Biochemist: The target is a bacterial secondary thiamine-phosphate synthase enzyme: MAWHQHELPLPAMPRGFHLITDRVVRAIPELPSVKAGLLHVFILHTSASLSINENADPDVPVDLEASFNAIAPEQFPYQHTCEGPDDMPAHVKASLLGNSLTIPVRNGRLVLGTWQGIYLCEHRNRGGSRRLMLTLQGESA

The starting minibinder is: SRFEYLLEMDIKLLEYFAEKNMRASGASSVAGVTKKAMERIEKFIGARFGPKILKQAKDYLKKNPGASADEFAARVEEFVRAAQ

The predicted pose of the binder on its target:
């Protein structure tokens, strides 16, 4: 059983849902050597999140952003207001979407369905570079 | 390699996405999809493979208006590999 761990800083991305599957895979040089295992992806922030969702139609991330803005609007009597109007809605969205993913690994590949991609969900207008912790655990080939 | 893995994933996704758009358009070929469906396919290719590959893909569809989703995806893969 082998353990591999990498911190992945992502480039700053605008508010929205962004496919990052390729960045995650490229950040794990040991991935091809894992016969069977798990990849854990953890975001080190409270105002951005991770999700697995459809990876092809460009309308999907647009609709996701609009939908979550309706679910957690800036126009709401939040108590936490000192960090601007997008901050508390970002925390709500992050709690709804979650901060980690566990993805099976088989024969050096992520076991994702055809339509599944890994999203960075950036909820802040100026969130900056977000950092992920990638932990690969599994049986070596 | 990780390059081969990512390429195989993106090409398979292109095939399935093109086929899904053909079905939604009632089209029998990739070139026969609606204008909106073609824009989605082109955005996909541009985002994953860049503007050079997108141009080659568009040119291929002009010359092969009967191409199926699997034929189109295979040809795009050839374009990507040749650009390496």
């Amino acid at each position: 059983m082998a353990w591999h761990q990498h911190e992945l800083p992502l480039p700053a991305m605008p508010r929205g849902f962004h496919l990052i599957t390729d960045r995650v895979v490229r950040a794990i040089p040991e991935l091809p050597s894992v016969k069977a295992g798990l990849l854990h992806v953890f975001i080190l922030h409270t105002s951005a999140s991770l999700s697995i969702n459809e990876n092809a139609d460009p309308d999907v991330p647009v609709d996701l952003e609009a939908s979550f803005n309706a679910i957690a609007p800036e126009q709401f009597p939040y108590q936490h207001t000192c960090e601007g109007p997008d901050d508390m809605p970002a925390h709500v969205k992050a709690s709804l979407l979650g901060n980690s993913l566990t993805i099976p690994v088989r024969n050096g590949r992520l076991v994702l369905g055809t339509w599944q991609g890994i999203y960075l969900c950036e909820h802040r207008n100026r969130g900056g570079s977000r950092r992920l912790m990638l932990t690969l655990q599994g049986e070596s080939a | 390699s990780r390059f081969e893995y990512l390429l195989e994933m993106d090409i398979k996704l292109l095939e399935y996405f093109a086929e899904k758009n053909m079905r939604a358009s009632g089209a029998s070929s990739v070139a026969g999809v609606t204008k909106k469906a073609m824009e989605r396919i082109e955005k996909f290719i541009g985002a994953r493979f860049g503007p050079k590959i997108l141009k080659q893909a568009k040119d291929y569809l002009k010359k092969n208006p009967g191409a199926s989703a699997d034929e189109f995806a295979a040809r795009v893969e050839e374009f990507v590999r040749a650009a390496q």

Structural biologist: Nothing here is measured in a lab; structures and outcomes alike are computed predictions.

Biochemist: Binder Met9 rests against target Thr21, and binder Arg48 hydrogen-bonds to the backbone of target Asn55. Evaluate M9T with R48I: better binder, worse or equivalent?

Structural biologist: A far worse binder, by prediction. No reliable bound arrangement emerges. Threonine may be too short, and isoleucine's side chain cannot hydrogen-bond, but their effects can't be separated.

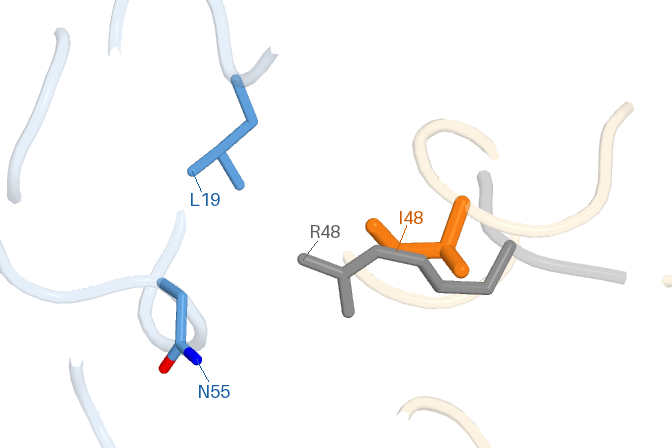
R48I near target Leu19 and Asn55, with the old side chain gray, the new one orange and target residues blue. Throughout, dashed lines are the polar contacts of just the one model drawn; the text counts only contacts that most of the models share.

Biochemist: Arg40, in the binder's second helix, forms a salt bridge with target Asp59. Is the R40P variant predicted to be the better binder?

Structural biologist: No, predicted far worse than the start, with its placement uncertain. Proline removes the charge and probably disrupts the helix too.

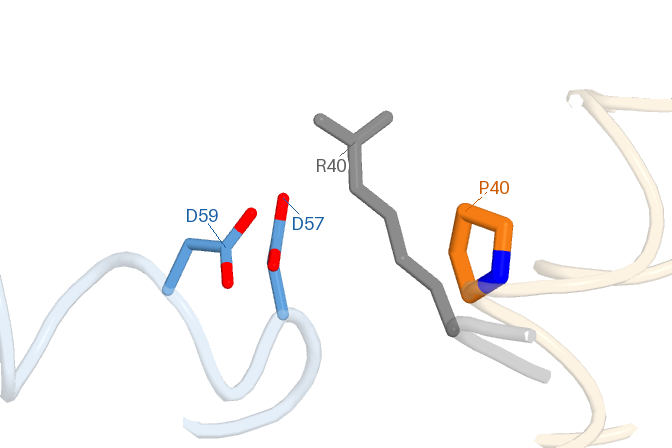
R40P near target Asp57 and Asp59.

Biochemist: Binder Leu13 sits against target Asn55, Ala56, Thr114 and Trp115, and binder Phe44 meets the same alanine. How would L13F with F44I change the interaction?

Structural biologist: It would weaken it greatly, according to the model, which finds no convincing fit. Phenylalanine might crowd the site, or isoleucine might pack poorly; either could be responsible.

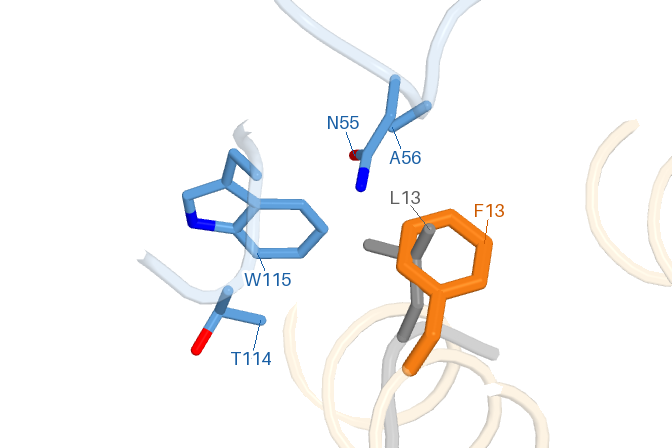
L13F near target Asn55, Ala56, Thr114 and Trp115.

Biochemist: R48H replaces the arginine bonded to the target's Asn55 backbone. Does this variant hold on more tightly?

Structural biologist: Seemingly not; its predicted grip stays similar, so Arg48 remains. Histidine also hydrogen-bonds to that backbone, suggesting that a smaller donor suffices.

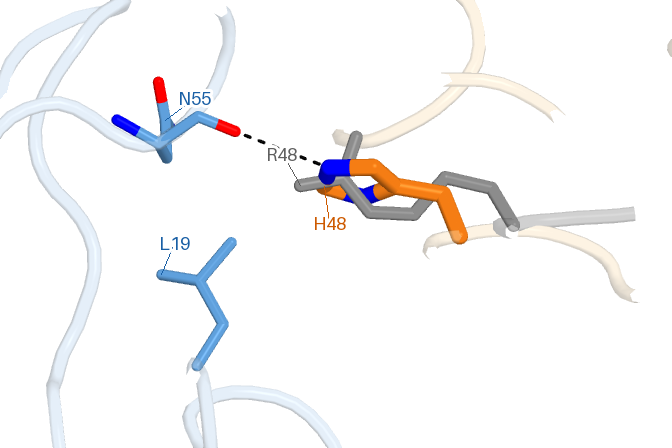
R48H near target Leu19 and Asn55.

Biochemist: Tyr5, in the binder's first helix, lies against target Val25, Leu31 and Arg109 and hydrogen-bonds to the Leu110 backbone. Verdict on Y5E?

Structural biologist: Predicted to be severely detrimental. The binder has no dependable position on the target, plausibly because a charged carboxylate is a poor replacement for a ring on this partly hydrophobic patch.

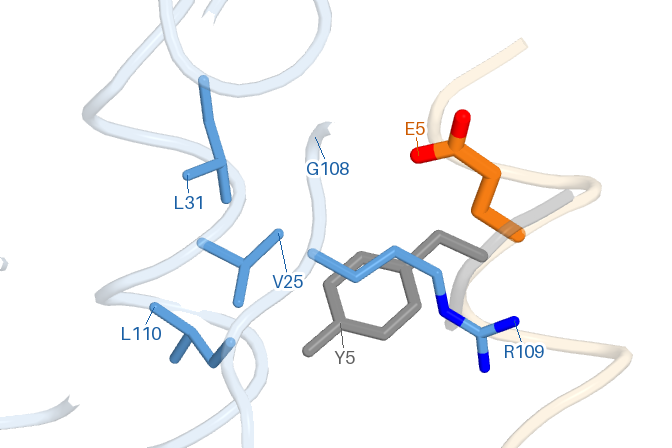
Y5E near target Val25, Leu31, Arg109 and Leu110.

Biochemist: Y5M puts methionine in place of that tyrosine, with its packing and backbone bond. Any binding penalty, or a bonus?

Structural biologist: A predicted penalty. Methionine keeps target Leu31 and Arg109 but loses Val25 and the hydrogen bond, while binder Met9 loses target Thr21. Hydrophobicity alone apparently replaces only part of what tyrosine offers.

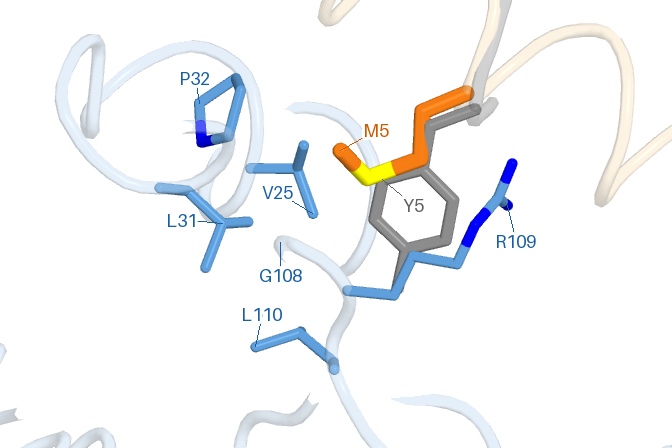
Y5M near target Val25, Leu31, Arg109 and Leu110.

Biochemist: Y5R changes the same tyrosine, and Y16H changes one lying against target Thr114 and Trp115. Evaluate the pair: better, worse or equivalent?

Structural biologist: Far worse in the prediction, with no trustworthy complex to inspect. Binder Arg5 might be repelled by target Arg109, though the histidine could also contribute.

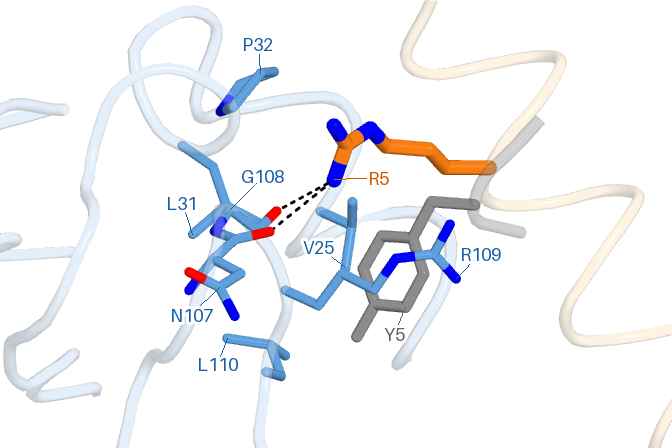
Y5R near target Val25, Leu31, Arg109 and Leu110.

Biochemist: R40K replaces the arginine paired with target Asp59. Is this variant predicted to be the better binder?

Structural biologist: Yes, predicted better, and it becomes the best design so far. Lys40 forms salt bridges with both target Asp57 and Asp59 and nestles against Asp57 and Pro58. The charge is unchanged, so lysine's shape probably suits this acidic stretch better.

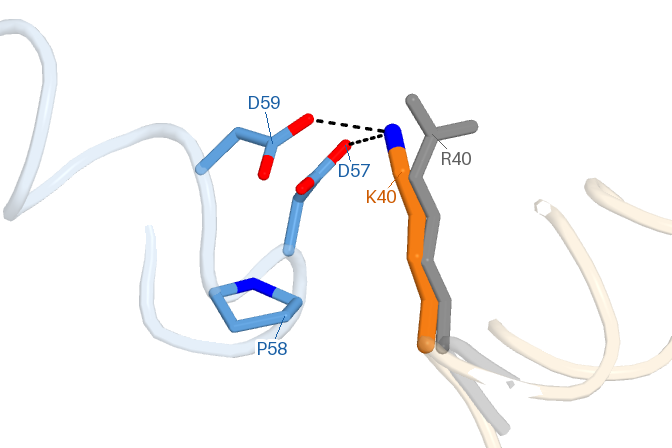
R40K near target Asp57, Pro58 and Asp59.

Biochemist: Binder Lys20 leans on target Trp115, while binder Lys36 has no consistent partner. How would adding K20R and K36R change the interaction?

Structural biologist: It is expected to strengthen it, and both are carried forward. Arg20 keeps target Trp115 and gains a salt bridge to Glu54, while Arg36 pairs with target Asp59. Fuller pairing with the acidic surface is the likely reason, but neither substitution can be credited alone.

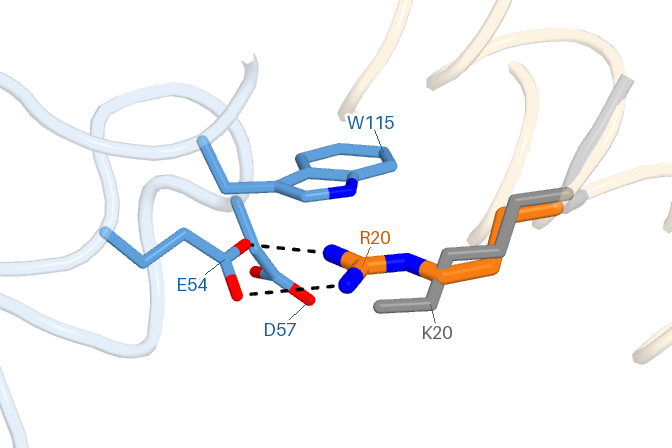
K20R near target Glu54, Asp57 and Trp115.

Biochemist: Binder Arg2 touches target Val25, Arg26, Ile28, Pro29 and Pro32 and hydrogen-bonds to the Arg26 backbone. Does the R2A variant hold on more tightly?

Structural biologist: Seemingly yes, as modelled, so R2A joins the best design so far. Ala2 only grazes target Arg26, and binder Tyr5 loses target Leu31, so the contacts don't explain the gain. Less repulsion from Arg26 is one possibility.

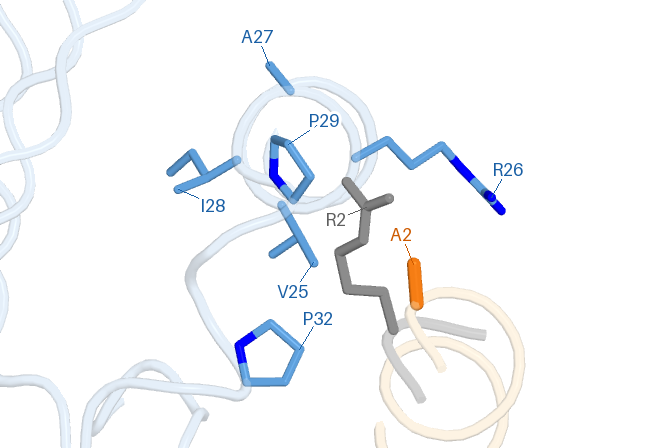
R2A near target Val25, Arg26, Ile28, Pro29 and Pro32.

Biochemist: Binder Leu7 makes no lasting contact with the target. Verdict on L7R?

Structural biologist: Detrimental, the prediction says. Arginine finds no steady partner either, so contacts offer no explanation. Leucine may help support the binder's own fold.

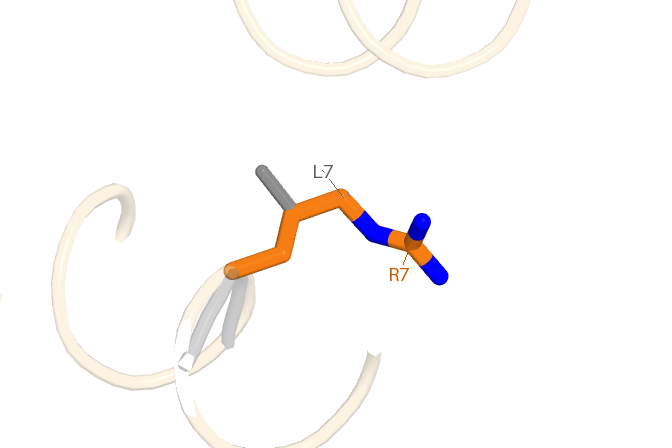
L7R, with no target residue close enough to draw.

Biochemist: Binder Tyr16 rests on target Thr114 and Trp115, and binder Phe44 on target Ala56. Any penalty or bonus from Y16F with F44Y?

Structural biologist: Neither is predicted, and the pair is not kept. Both rings retain their partners, suggesting that packing matters more here than a hydroxyl.

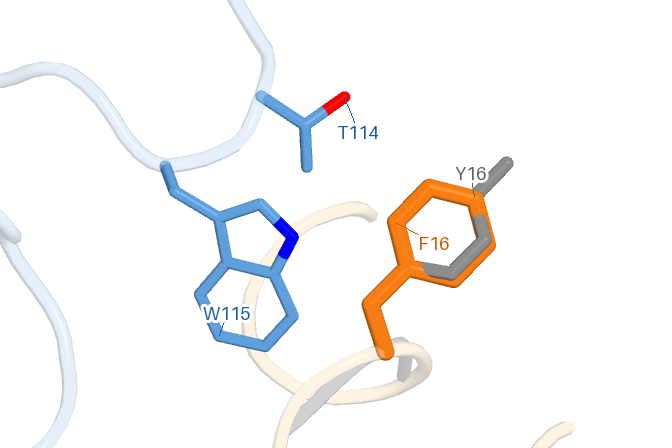
Y16F near target Thr114 and Trp115.

Biochemist: Binder Leu13 reaches target Asn55 and Ala56 on one loop, and Thr114 and Trp115 on another. Evaluate L13V: better, worse or equivalent?

Structural biologist: Computed to be about equivalent, so leucine stays. Valine keeps only Asn55 and Ala56. Neighbouring binder residues may hold the other loop well enough without it.

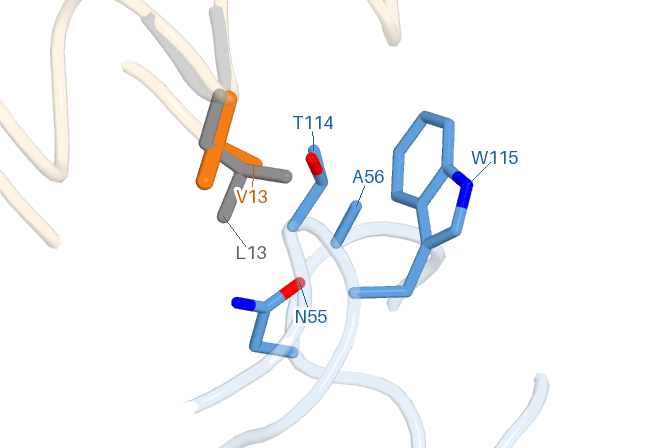
L13V near target Asn55, Ala56, Thr114 and Trp115.

Biochemist: Binder Phe17 contacts target Ala56, Asp57 and Trp115. Is the F17L variant predicted to be the better binder?

Structural biologist: No, predicted far worse. Leucine reaches only Ala56. The larger, flat ring seems necessary to span the two target loops.

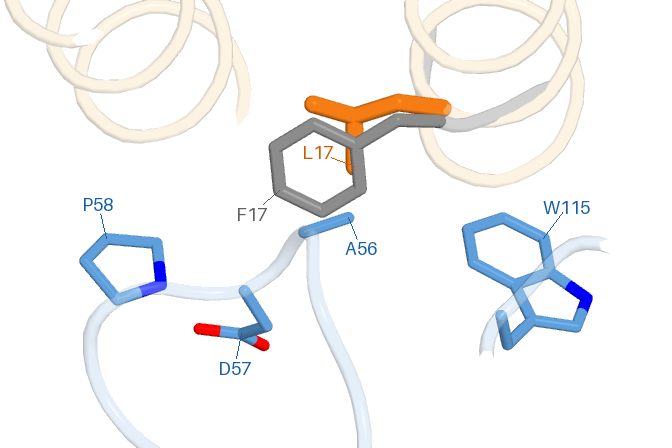
F17L near target Ala56, Asp57, Pro58 and Trp115.

Biochemist: Binder Tyr5 now touches target Val25 and Arg109 and bonds to the Leu110 backbone, while binder Met9 meets target Thr21. How would Y5D with M9T change the interaction?

Structural biologist: It would sharply weaken the modelled interaction. Asp5 gains a salt bridge to target Arg109 but loses Val25 and the backbone bond, and Thr9 has no stable contact. The new charge pair apparently cannot offset the combined losses.

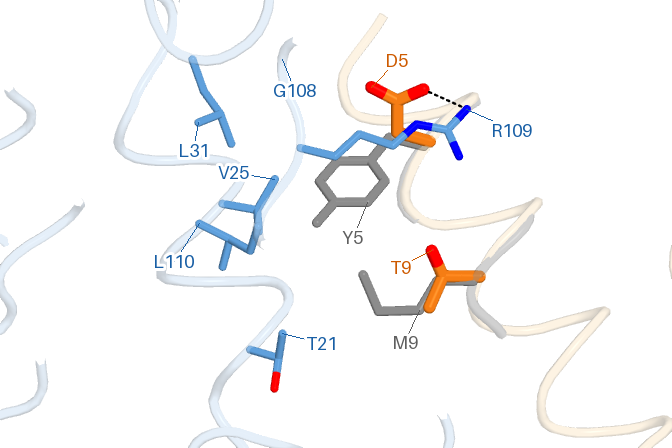
Y5D and M9T near target Thr21, Val25, Arg109 and Leu110.

Biochemist: Binder Leu6 lies along a target helix, against Asp22, Val25 and Arg26. Does the L6Q variant hold on more tightly?

Structural biologist: Seemingly not; its predicted grip loosens greatly. Glutamine keeps only Asp22, and binder Met9 loses target Thr21. A polar amide probably fits poorly against the valine and the nonpolar part of the arginine.

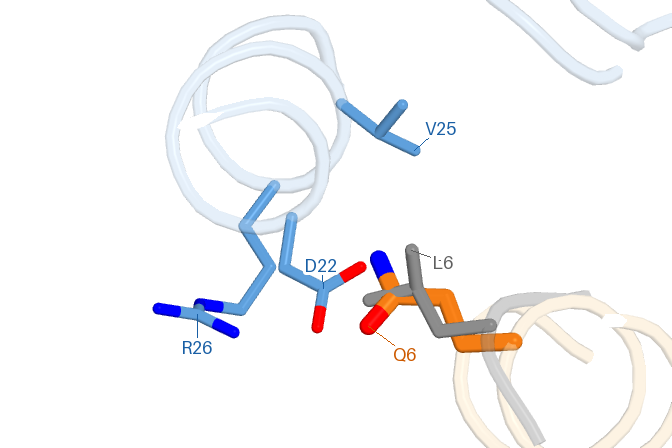
L6Q near target Asp22, Val25 and Arg26.

Biochemist: Binder Lys12 just brushes target Thr114. Verdict on K12R?

Structural biologist: Neutral in the prediction, so lysine stays. Arginine makes the same glancing contact, and presumably gains nothing because it picks up no acidic partner on the target.

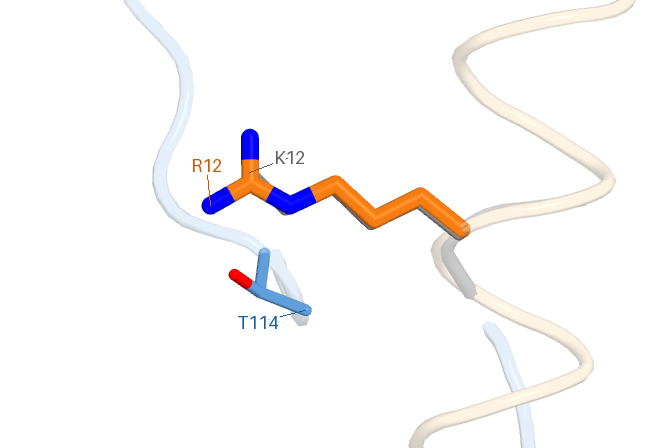
K12R near target Thr114.

Biochemist: Binder Tyr16 covers target Thr114 and Trp115, and binder Phe17 meets target Ala56, Asp57 and Trp115. Any penalty or bonus from Y16F with F17L?

Structural biologist: A large predicted penalty. Phe16 retains its partners, but Leu17 again reaches only target Ala56. F17L is the likely cause, since it also fares far worse on its own.

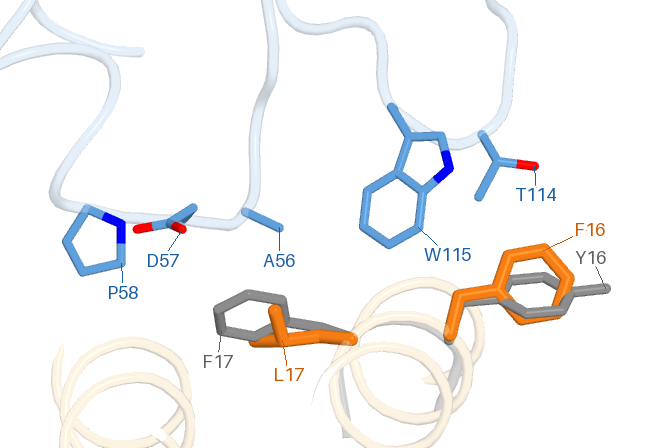
Y16F and F17L near target Ala56, Asp57, Pro58, Thr114 and Trp115.

Biochemist: Which design is best overall?

Structural biologist: The one carrying R2A, K20R, K36R and R40K. It is predicted to bind far better than the start, and its interface is modelled with confidence. Its sequence is: SAFEYLLEMDIKLLEYFAERNMRASGASSVAGVTKRAMEKIEKFIGARFGPKILKQAKDYLKKNPGASADEFAARVEEFVRAAQ

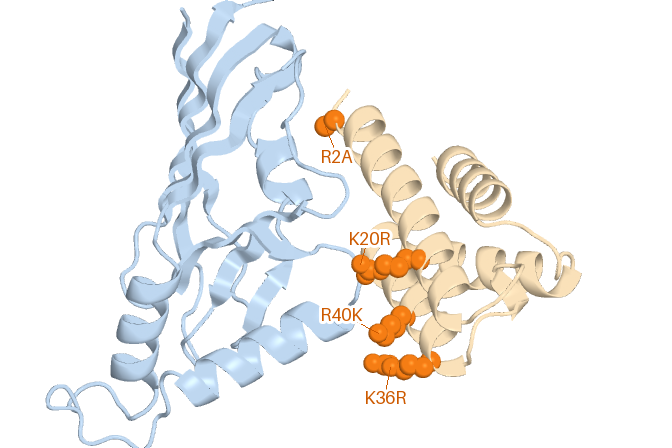
The whole final complex, with the target pale blue, the binder pale orange and side chains that differ from the start as orange spheres.

Biochemist: What does this target want from a binder?

Structural biologist: The predictions favor a first helix with an aromatic and hydrophobic face. The clearest needs are Tyr5, for packing and a hydrogen bond to the target's Leu110 backbone; Leu6, against the target helix around Val25; and Phe17, spanning target Ala56 and Trp115. Binder Met9 contacts target Thr21 and binder Glu8 pairs with target Arg109, though neither is tested alone.

They also favor positive side chains facing target Glu54, Asp57 and Asp59: lysine at binder position 40, and arginines at 20 and 36 as a pair. At position 2, small alanine is preferred to arginine despite touching less. There is room for valine at 13, arginine at 12, histidine at 48, and phenylalanine at 16 together with tyrosine at 44.

They argue against replacing Tyr5, making Leu6 polar, shrinking Phe17, putting proline in the helix at 40, or placing arginine at 7, even though that position has no steady contact with the target.